# Mutating a minibinder against an RGS domain-containing protein

The target was an RGS domain-containing protein from Actinopterygii, possibly a single domain of it.

Target sequence: MESENSLEVPERSGRPTPHEAQEWGRSLEALLSHHNGIQAFRSFLRSEFSEENIEFWVACQDYRATKSAAKVVPKARKIYSEYISIQAPKEINLDSQTREAITHSLAHPTMCCFNAAQRRVYSLMEKDSYPRFLKSQMYQDLIGSGQR

Starting binder sequence: SVRERAARRIRDLFRRVLGEAERGELGPLSDFEIGHLRWKARKLESLLAQPPGPRYRAVLDAMRRYLRRYDR

Structure prediction before any mutation:
Amino acid sequence: MESENSLEVPERSGRPTPHEAQEWGRSLEALLSHHNGIQAFRSFLRSEFSEENIEFWVACQDYRATKSAAKVVPKARKIYSEYISIQAPKEINLDSQTREAITHSLAHPTMCCFNAAQRRVYSLMEKDSYPRFLKSQMYQDLIGSGQR
Amino acid sequence: SVRERAARRIRDLFRRVLGEAERGELGPLSDFEIGHLRWKARKLESLLAQPPGPRYRAVLDAMRRYLRRYDR
Repeated sequence: MESENSLEVPERSGRPTPHEAQEWGRSLEALLSHHNGIQAFRSFLRSEFSEENIEFWVACQDYRATKSAAKVVPKARKIYSEYISIQAPKEINLDSQTREAITHSLAHPTMCCFNAAQRRVYSLMEKDSYPRFLKSQMYQDLIGSGQR
Repeated sequence: SVRERAARRIRDLFRRVLGEAERGELGPLSDFEIGHLRWKARKLESLLAQPPGPRYRAVLDAMRRYLRRYDR
């Protein structure tokens, strides 16, 4: 690696230890509590054609962490246009009731307006994608199954 | 446009799935994956209802043909 040309931040996010990866096996919450876990799981969801699910979840975490009142409305509208609208490029699969509730809240978005959708996506990942991630070759390689 | 971005993203997804299948790199799809891809096919169809829809028809038809293997 040409060290002077590398940006430290992108490289720092790249490689979990086997111990860190093993901790992710305890729960989806543990997996999603760390940047490295989120990145590994996103790679797995991409292999299952559903990476928008984790991307939406992360966007909702960022939205709830927003401290500037001036940024709340723009962030809410960006999440809506990217993930919620029936014409969204990264549309997540929501029931009409949940989508309608979010649509109505856009005039005056609250910090909790995406919580129901976020919980639905989390539940889907926990019941379906997460168990398959733990069985995947990707995860088995990360926990060091093999010669060590 | 938002509509065009959405159509292109679904097309790229279907090209990836079908390409993996053609190369023998795609294993059996899970119920989740089947449902997700069927939902995306319905969304692409709805996007094709307006001009300039024809450019995405071929990939949609190919994806639907592949998914018929799971119709039972």

Every structure and binding outcome described here was computed rather than measured.

## Both helices around target F49 and P89

Step 1 changed the binder from A to D at position 6 and E to D at position 20, both in helix 1. A6 had grazed target Q87, A88 and P89, and E20 had grazed target F49. The pair was expected to lower affinity, so the starting design remained the parent, the best design so far. The variant could not be placed reliably, but aspartate may have been a poor fit beside these uncharged residues, and it tends to weaken helices.

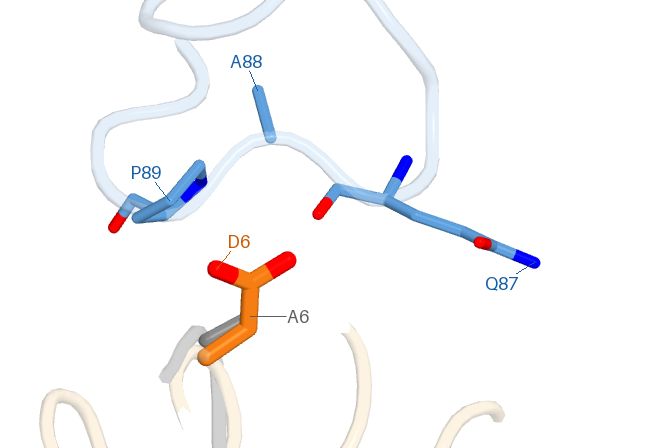
A to D at position 6, overlaid on the parent's pose, with the old side chain gray, the new one orange and target Q87, A88 and P89 blue. Each close-up shows one of several predicted models, with close polar atoms joined by dashes; the text counts only contacts that most of the models share.

Step 2 made V to W at position 17, H to F at 36 and K to N at 40. Binder V17 had rested on target F49. From helix 2, H36 had hydrogen-bonded to target E52 and the F49 backbone, while K40 formed a salt bridge with E52. Placed in the parent, the mutations shifted predicted binding unfavorably and were dropped. No dependable pose emerged, though removing both partners of E52 was a plausible cost.

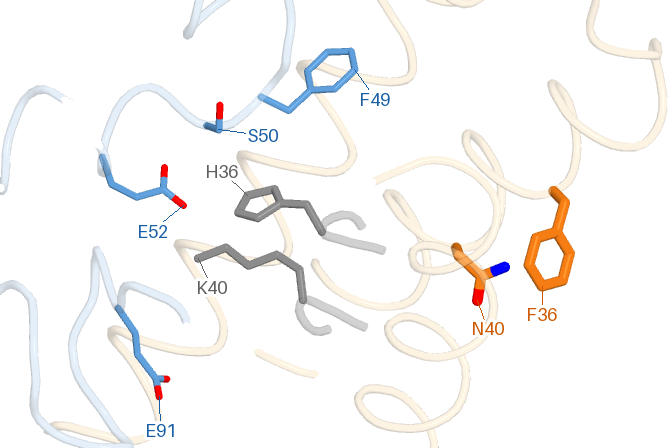
H to F at position 36 and K to N at 40, overlaid on the parent's pose near target F49, S50, E52 and E91.

Step 3 made R to Y at position 9 and F to Y at 32. Binder R9 had paired with target E51 but sat near the positive K90, and F32 had lain against target S50, L124 and D128. The variant was predicted to be the stronger binder and became the parent. Y9 hydrogen-bonded to target E52 and covered P89 and K90, while Y32 met target S50 and R132 and hydrogen-bonded to N53. Relief of repulsion or either new hydroxyl could have helped.

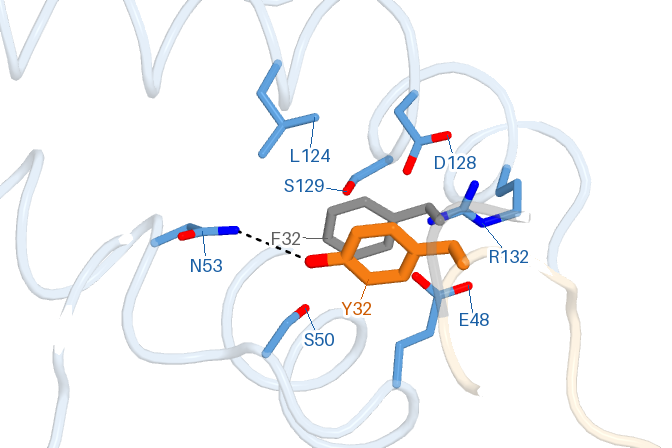
F to Y at position 32, near target S50, N53, L124, D128 and R132.

Step 4 made E to Q at position 33, P to G at 51 and R to E at 55. Binder E33 had touched target F49 and the similarly charged E48. P51, in a loop, and R55, in helix 3, had no lasting contacts. The set seemed favorable to modelled binding and was carried forward. Q33 still lay against E48, probably with less repulsion, although the other mutations may have contributed.

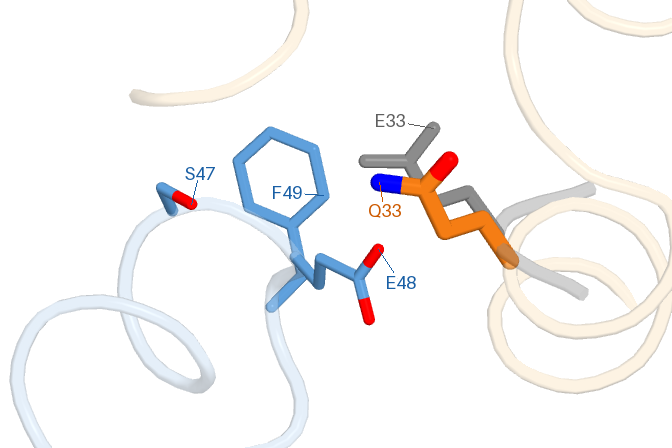
E to Q at position 33, beside target S47, E48 and F49.

## The charged patch at target R46, E51 and E52

Step 5 made R to D at position 16 and Q to E at 33. Binder R16 had touched target R46 and F49 and formed a salt bridge with E51, while Q33 rested on target E48. Predicted binding was far down against the parent, which stayed. The pose was uncertain, but acids placed near target E48 and E51 would probably have been repelled.

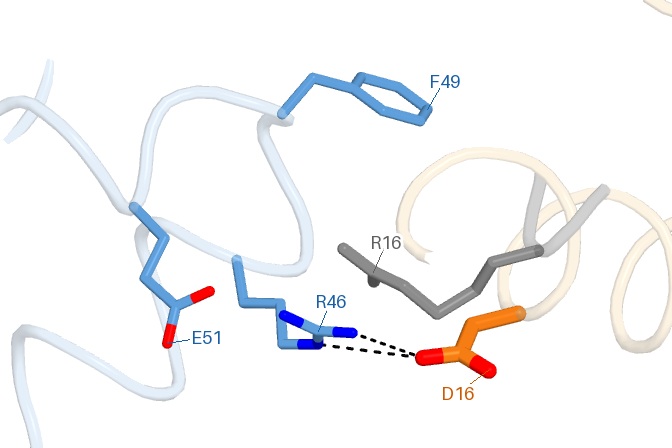
R to D at position 16, near target R46, F49 and E51.

Step 6 made Y to W at position 9 and K to H at 40. Both old residues had bonded to target E52, and K40 also to the target's E91 backbone. This form performed worse than the parent in the predictions and was dropped. W9 still covered target P89 and K90 but lacked the hydrogen bond, and H40 hardly reached E52. Leaving that acid poorly partnered was the likely problem.

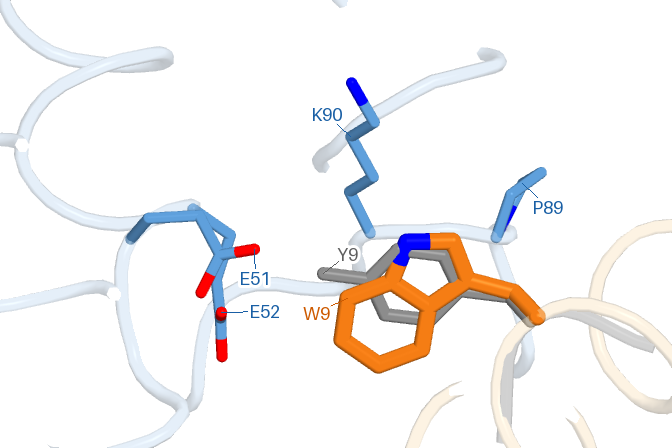
Y to W at position 9, near target E51, E52, P89 and K90.

Step 7 made L to R at position 13, R to Q at 16 and Y to K at 32. Binder L13 had touched target F49, R16 had engaged target R46 and E51, and Y32 had bonded to target N53. The set was expected to leave affinity about intact and was not adopted. R13 and Q16 both hydrogen-bonded to target R46, and K32 paired with target D128 while sitting near the positive R132. Gains and losses may have cancelled.

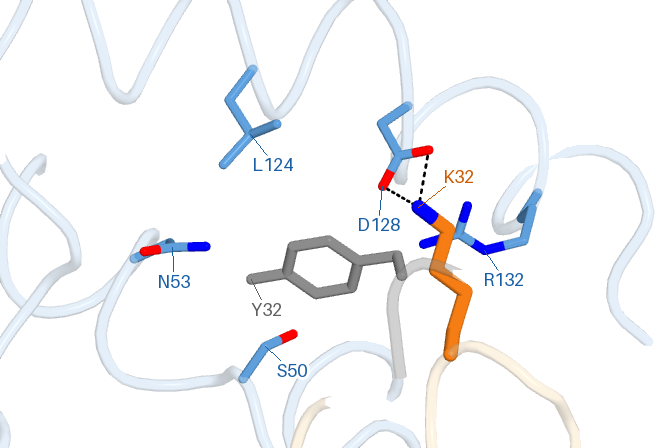
Y to K at position 32, near target S50, N53, L124, D128 and R132.

## Glycines at the margin

Step 8 made G to S at position 35, a helix 2 site without persistent target contact. The mutation left predicted binding about where it was, and the parent stayed. Binder K43 switched its backbone partner from target I86 to A88, but the serine itself found nothing to hold, which probably explained the result.

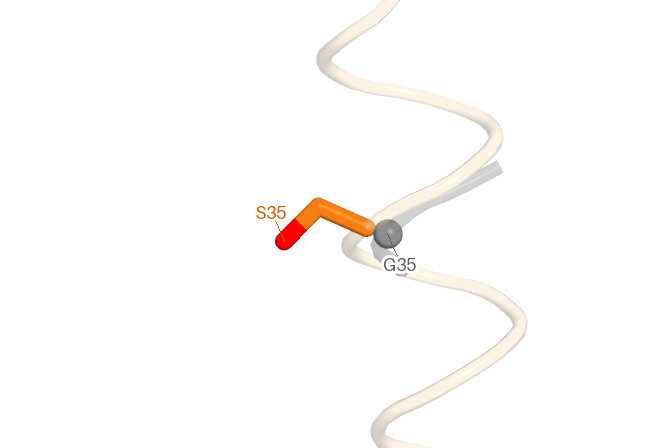
G to S at position 35, with no target residue close enough to draw.

Step 9 made G to S at position 19 in helix 1, likewise out of regular contact. The variant was computed to be neither stronger nor weaker and was not kept. S19 also stayed clear of the target, so its hydroxyl apparently added little.

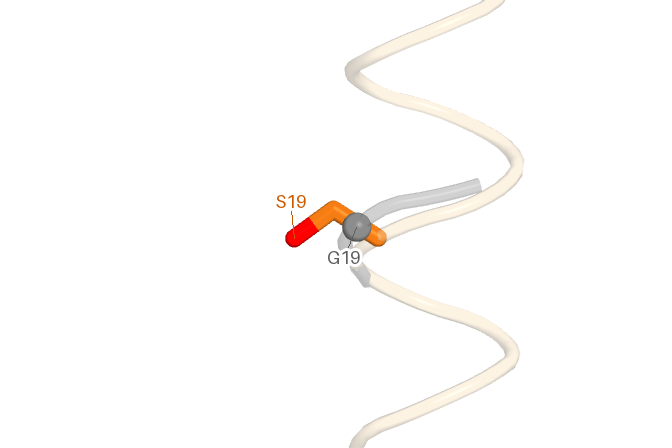
G to S at position 19, with no target residue in range.

## The target loop from I86 to E91

Step 10 made K to H at position 43 in helix 2. K43 had formed a salt bridge with target E91 and a hydrogen bond to the I86 backbone. The mutation seemed unfavorable to predicted binding and was dropped. H43 kept the backbone bond but met E91 with a hydrogen bond in place of the salt bridge. Since histidine is mostly neutral, this single mutation suggested that the charge mattered.

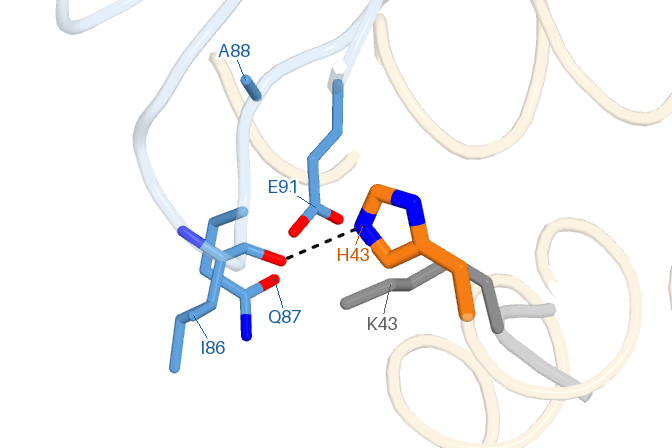
K to H at position 43, beside target I86, Q87, A88 and E91.

Step 11 made A to Q at position 6, E to L at 20 and S to R at 30. Binder A6 had skimmed the target loop, E20 had rested on target F49, and loop residue S30 had brushed target R132. Computed binding was down, and the parent stayed. Yet Q6 hydrogen-bonded to target E91 and the I86 and A88 backbones, L20 stayed on F49, and R30 paired with target E48. Apart from possible repulsion between R30 and R132, the contacts did not explain the loss.

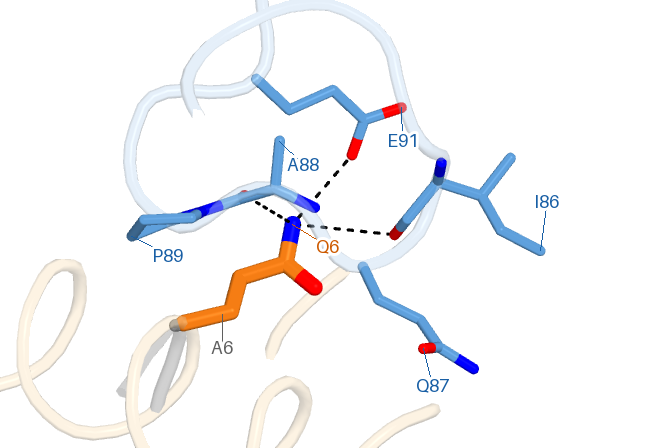
A to Q at position 6, against target I86, Q87, A88, P89 and E91.

Step 12 made Y to N at position 9 and V to D at 17. Binder Y9 had spanned target E52, P89 and K90, and V17 had lain on target F49. This form was predicted to perform far worse than the parent and was discarded. N9 reached only P89, D17 sat against F49, and binder K40 and K43 lost their bonds to the target backbone. The shorter reach at 9 and a charge against a hydrophobic ring were both likely costs.

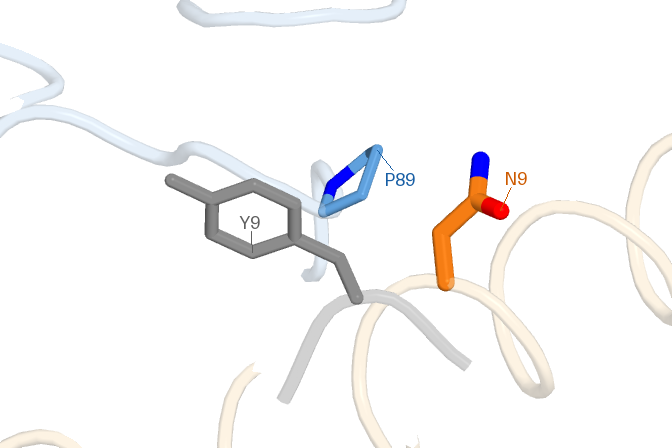
Y to N at position 9 near target P89, with the parent overlaid on the new pose.

Step 13 made K to Y at position 40 and K to A at 43. These lysines had formed salt bridges with target E52 and E91, respectively. The pair was expected to lower affinity and was dropped. Y40 hydrogen-bonded to E52, while A43 lost hold of the target. New contacts from binder S46 and L47 to target Q87 apparently could not replace the charge pairs.

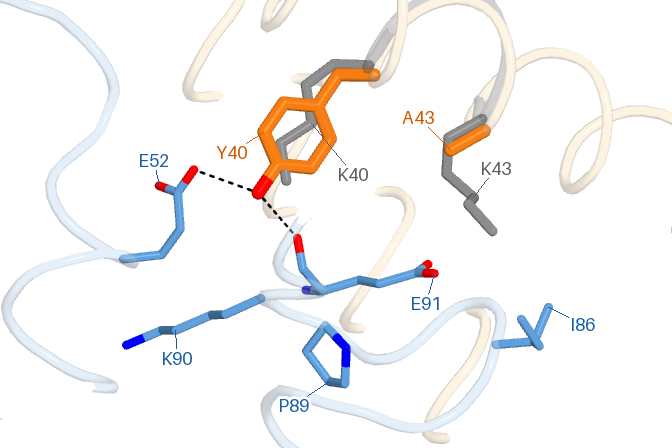
K to Y at position 40 and K to A at 43, near target E52, I86, P89, K90 and E91.

## Helix 1 between target E82 and R46

Step 14 made R to V at positions 5 and 16, and E to L at 20. Binder R5 had paired with target E82 and R16 with target E51, while E20 touched target F49. The mutations shifted predicted binding very unfavorably and were discarded. No trustworthy pose was obtained, but valine could not have supplied either salt bridge, which may have loosened helix 1 from the target.

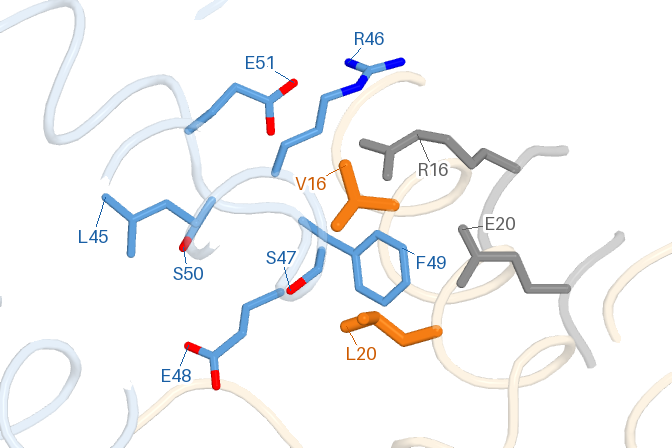
R to V at position 16 and E to L at 20, overlaid on the parent's pose near target R46, F49 and E51.

Step 15 made R to H at position 5 and L to P at 29. Binder R5 had engaged target E82 and P89, and loop residue L29 had just reached target F49. The variant was modelled as the weaker binder and was not kept. H5 retained only P89, P29 made no lasting contact, and binder Y9 lost its bond to target E52. The missing salt bridge or a stiffened loop could have been responsible.

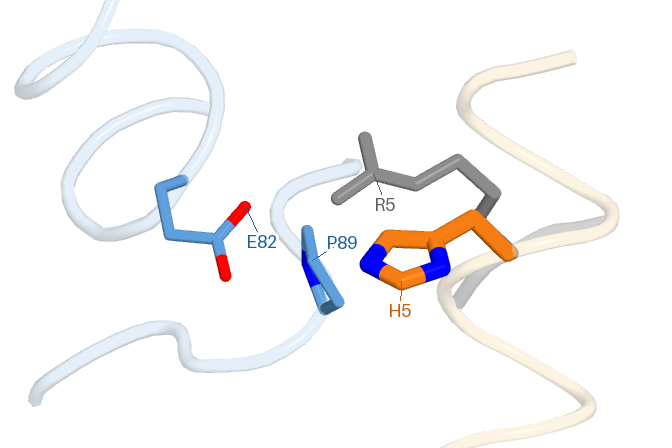
R to H at position 5, near target E82 and P89.

## Helix 2 and its adjoining loop

Step 16 made H to R at position 36 and Q to E at 50. Binder H36 had hydrogen-bonded to target E52 and the F49 backbone, while Q50 had no regular partner. The pair seemed favorable to predicted binding, and the variant became the parent. R36 kept the backbone bond and formed a salt bridge with E52, whereas E50 only brushed target Q87. Binder Y9 moved its hydrogen bond to target E51, and R16 lost some contacts. The new charge pair was the likeliest benefit, though it was not tested alone.

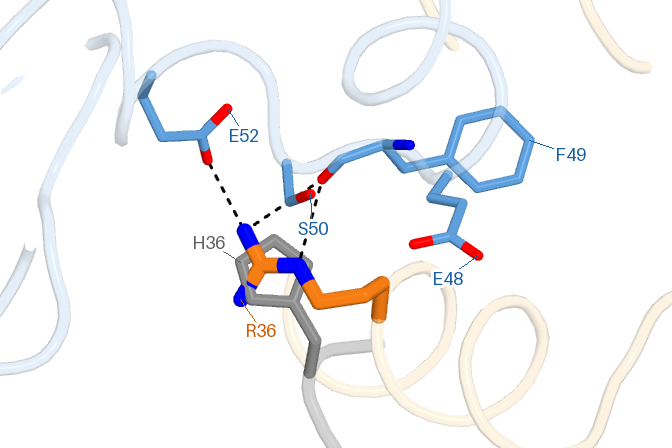
H to R at position 36, beside target E48, F49, S50 and E52.

Step 17 made G to N at position 53, a binder loop site with no sustained target contact. Predicted binding was up against the parent, and the mutation was carried forward. The asparagine did not engage the target either, but binder E50 gained a hydrogen bond to target Q87. The effect was presumably indirect, perhaps through the way helix 2 ended.

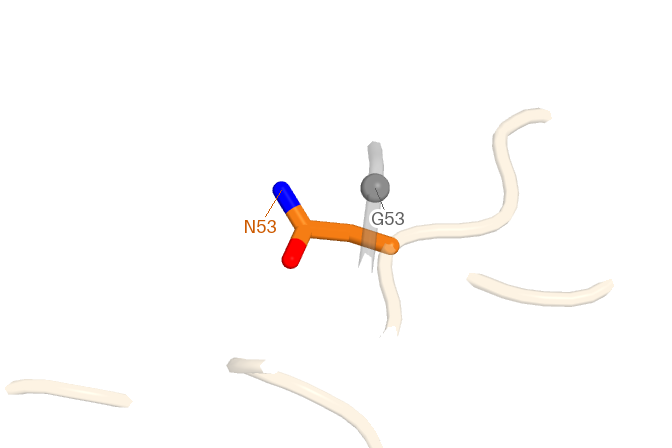
G to N at position 53, with no target residue near enough to show.

Step 18 made R to E at position 36 and K to E at 43. The old residues had paired with target E52 and E91 and bonded to the target backbone at F49 and A88. This form performed far worse than the parent in the predictions and was discarded. Each glutamate faced a target acid, and neither kept its backbone bond. Attraction had most likely turned into repulsion.

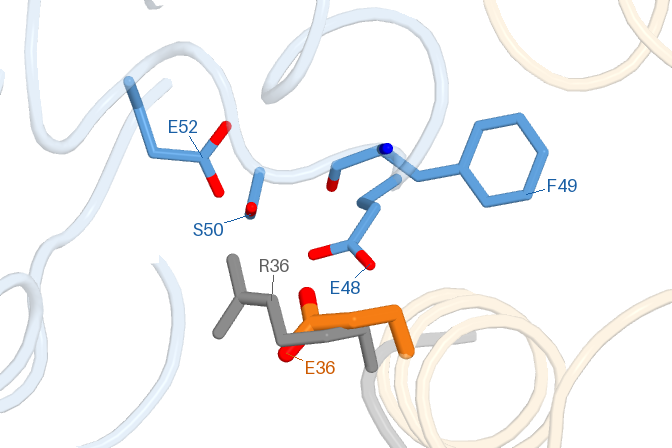
R to E at position 36, beside target E48, F49, S50 and E52.

## The surface around target R46 and F49

Step 19 made R to Q at position 5, R to D at 16 and L to F at 29. Binder R5 had engaged target E82 and P89, R16 had lain against target R46 despite their like charges, and L29 had no stable contact. The set was expected to lower affinity sharply and was dropped. D16 formed a salt bridge with R46 and F29 reached target F49, but Q5 fell out of contact. Losing the E82 pair, or placing aspartate within a helix, may have outweighed the gains.

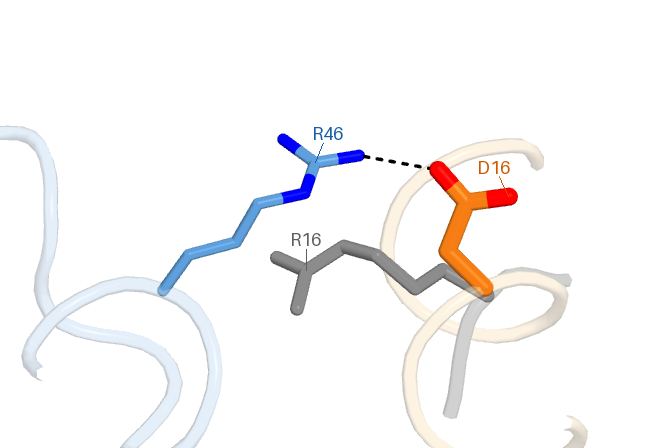
R to D at position 16 near target R46, with the parent overlaid on the new pose.

## The whole interface

The best design came from step 17 and was predicted to bind far better than the start. It carried Y9, Y32, Q33, R36, E50, G51, N53 and E55.

Final binder sequence: SVRERAARYIRDLFRRVLGEAERGELGPLSDYQIGRLRWKARKLESLLAEGPNPEYRAVLDAMRRYLRRYDR

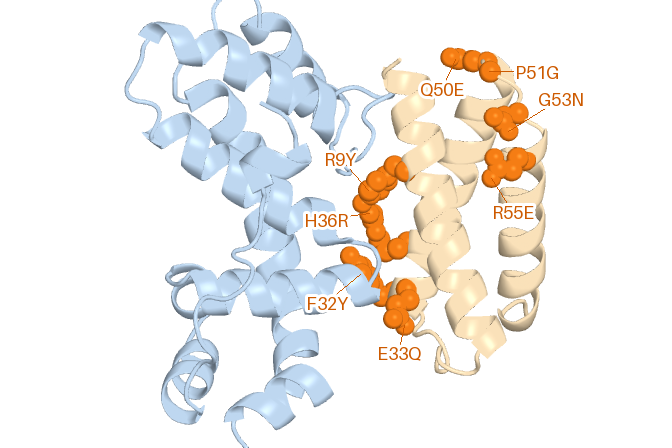
The final complex, with the target pale blue, the binder pale orange and the side chains that differ from the start as orange spheres.

The predictions favored long, positive side chains facing the target's acids: binder R36 and K40 at target E52, K43 at target E91, and R5 at target E82. Only position 43 among these was tested alone. They also favored tyrosines at binder positions 9 and 32, beside target K90 and R132, a neutral Q33 near target E48, and asparagine at loop position 53. Hydrophobic binder residues L13, V17 and L37 surrounded target F49 in the final model.

The predictions disfavored variants that removed or reversed those positive charges, replaced binder Y9, or put aspartate at binder positions 16 or 17. Losing binder R16 was tolerated only in a variant that also gained arginine at 13. Extra contacts elsewhere were no guarantee of better predicted binding, and the favored designs kept the target's acids paired and its F49 covered.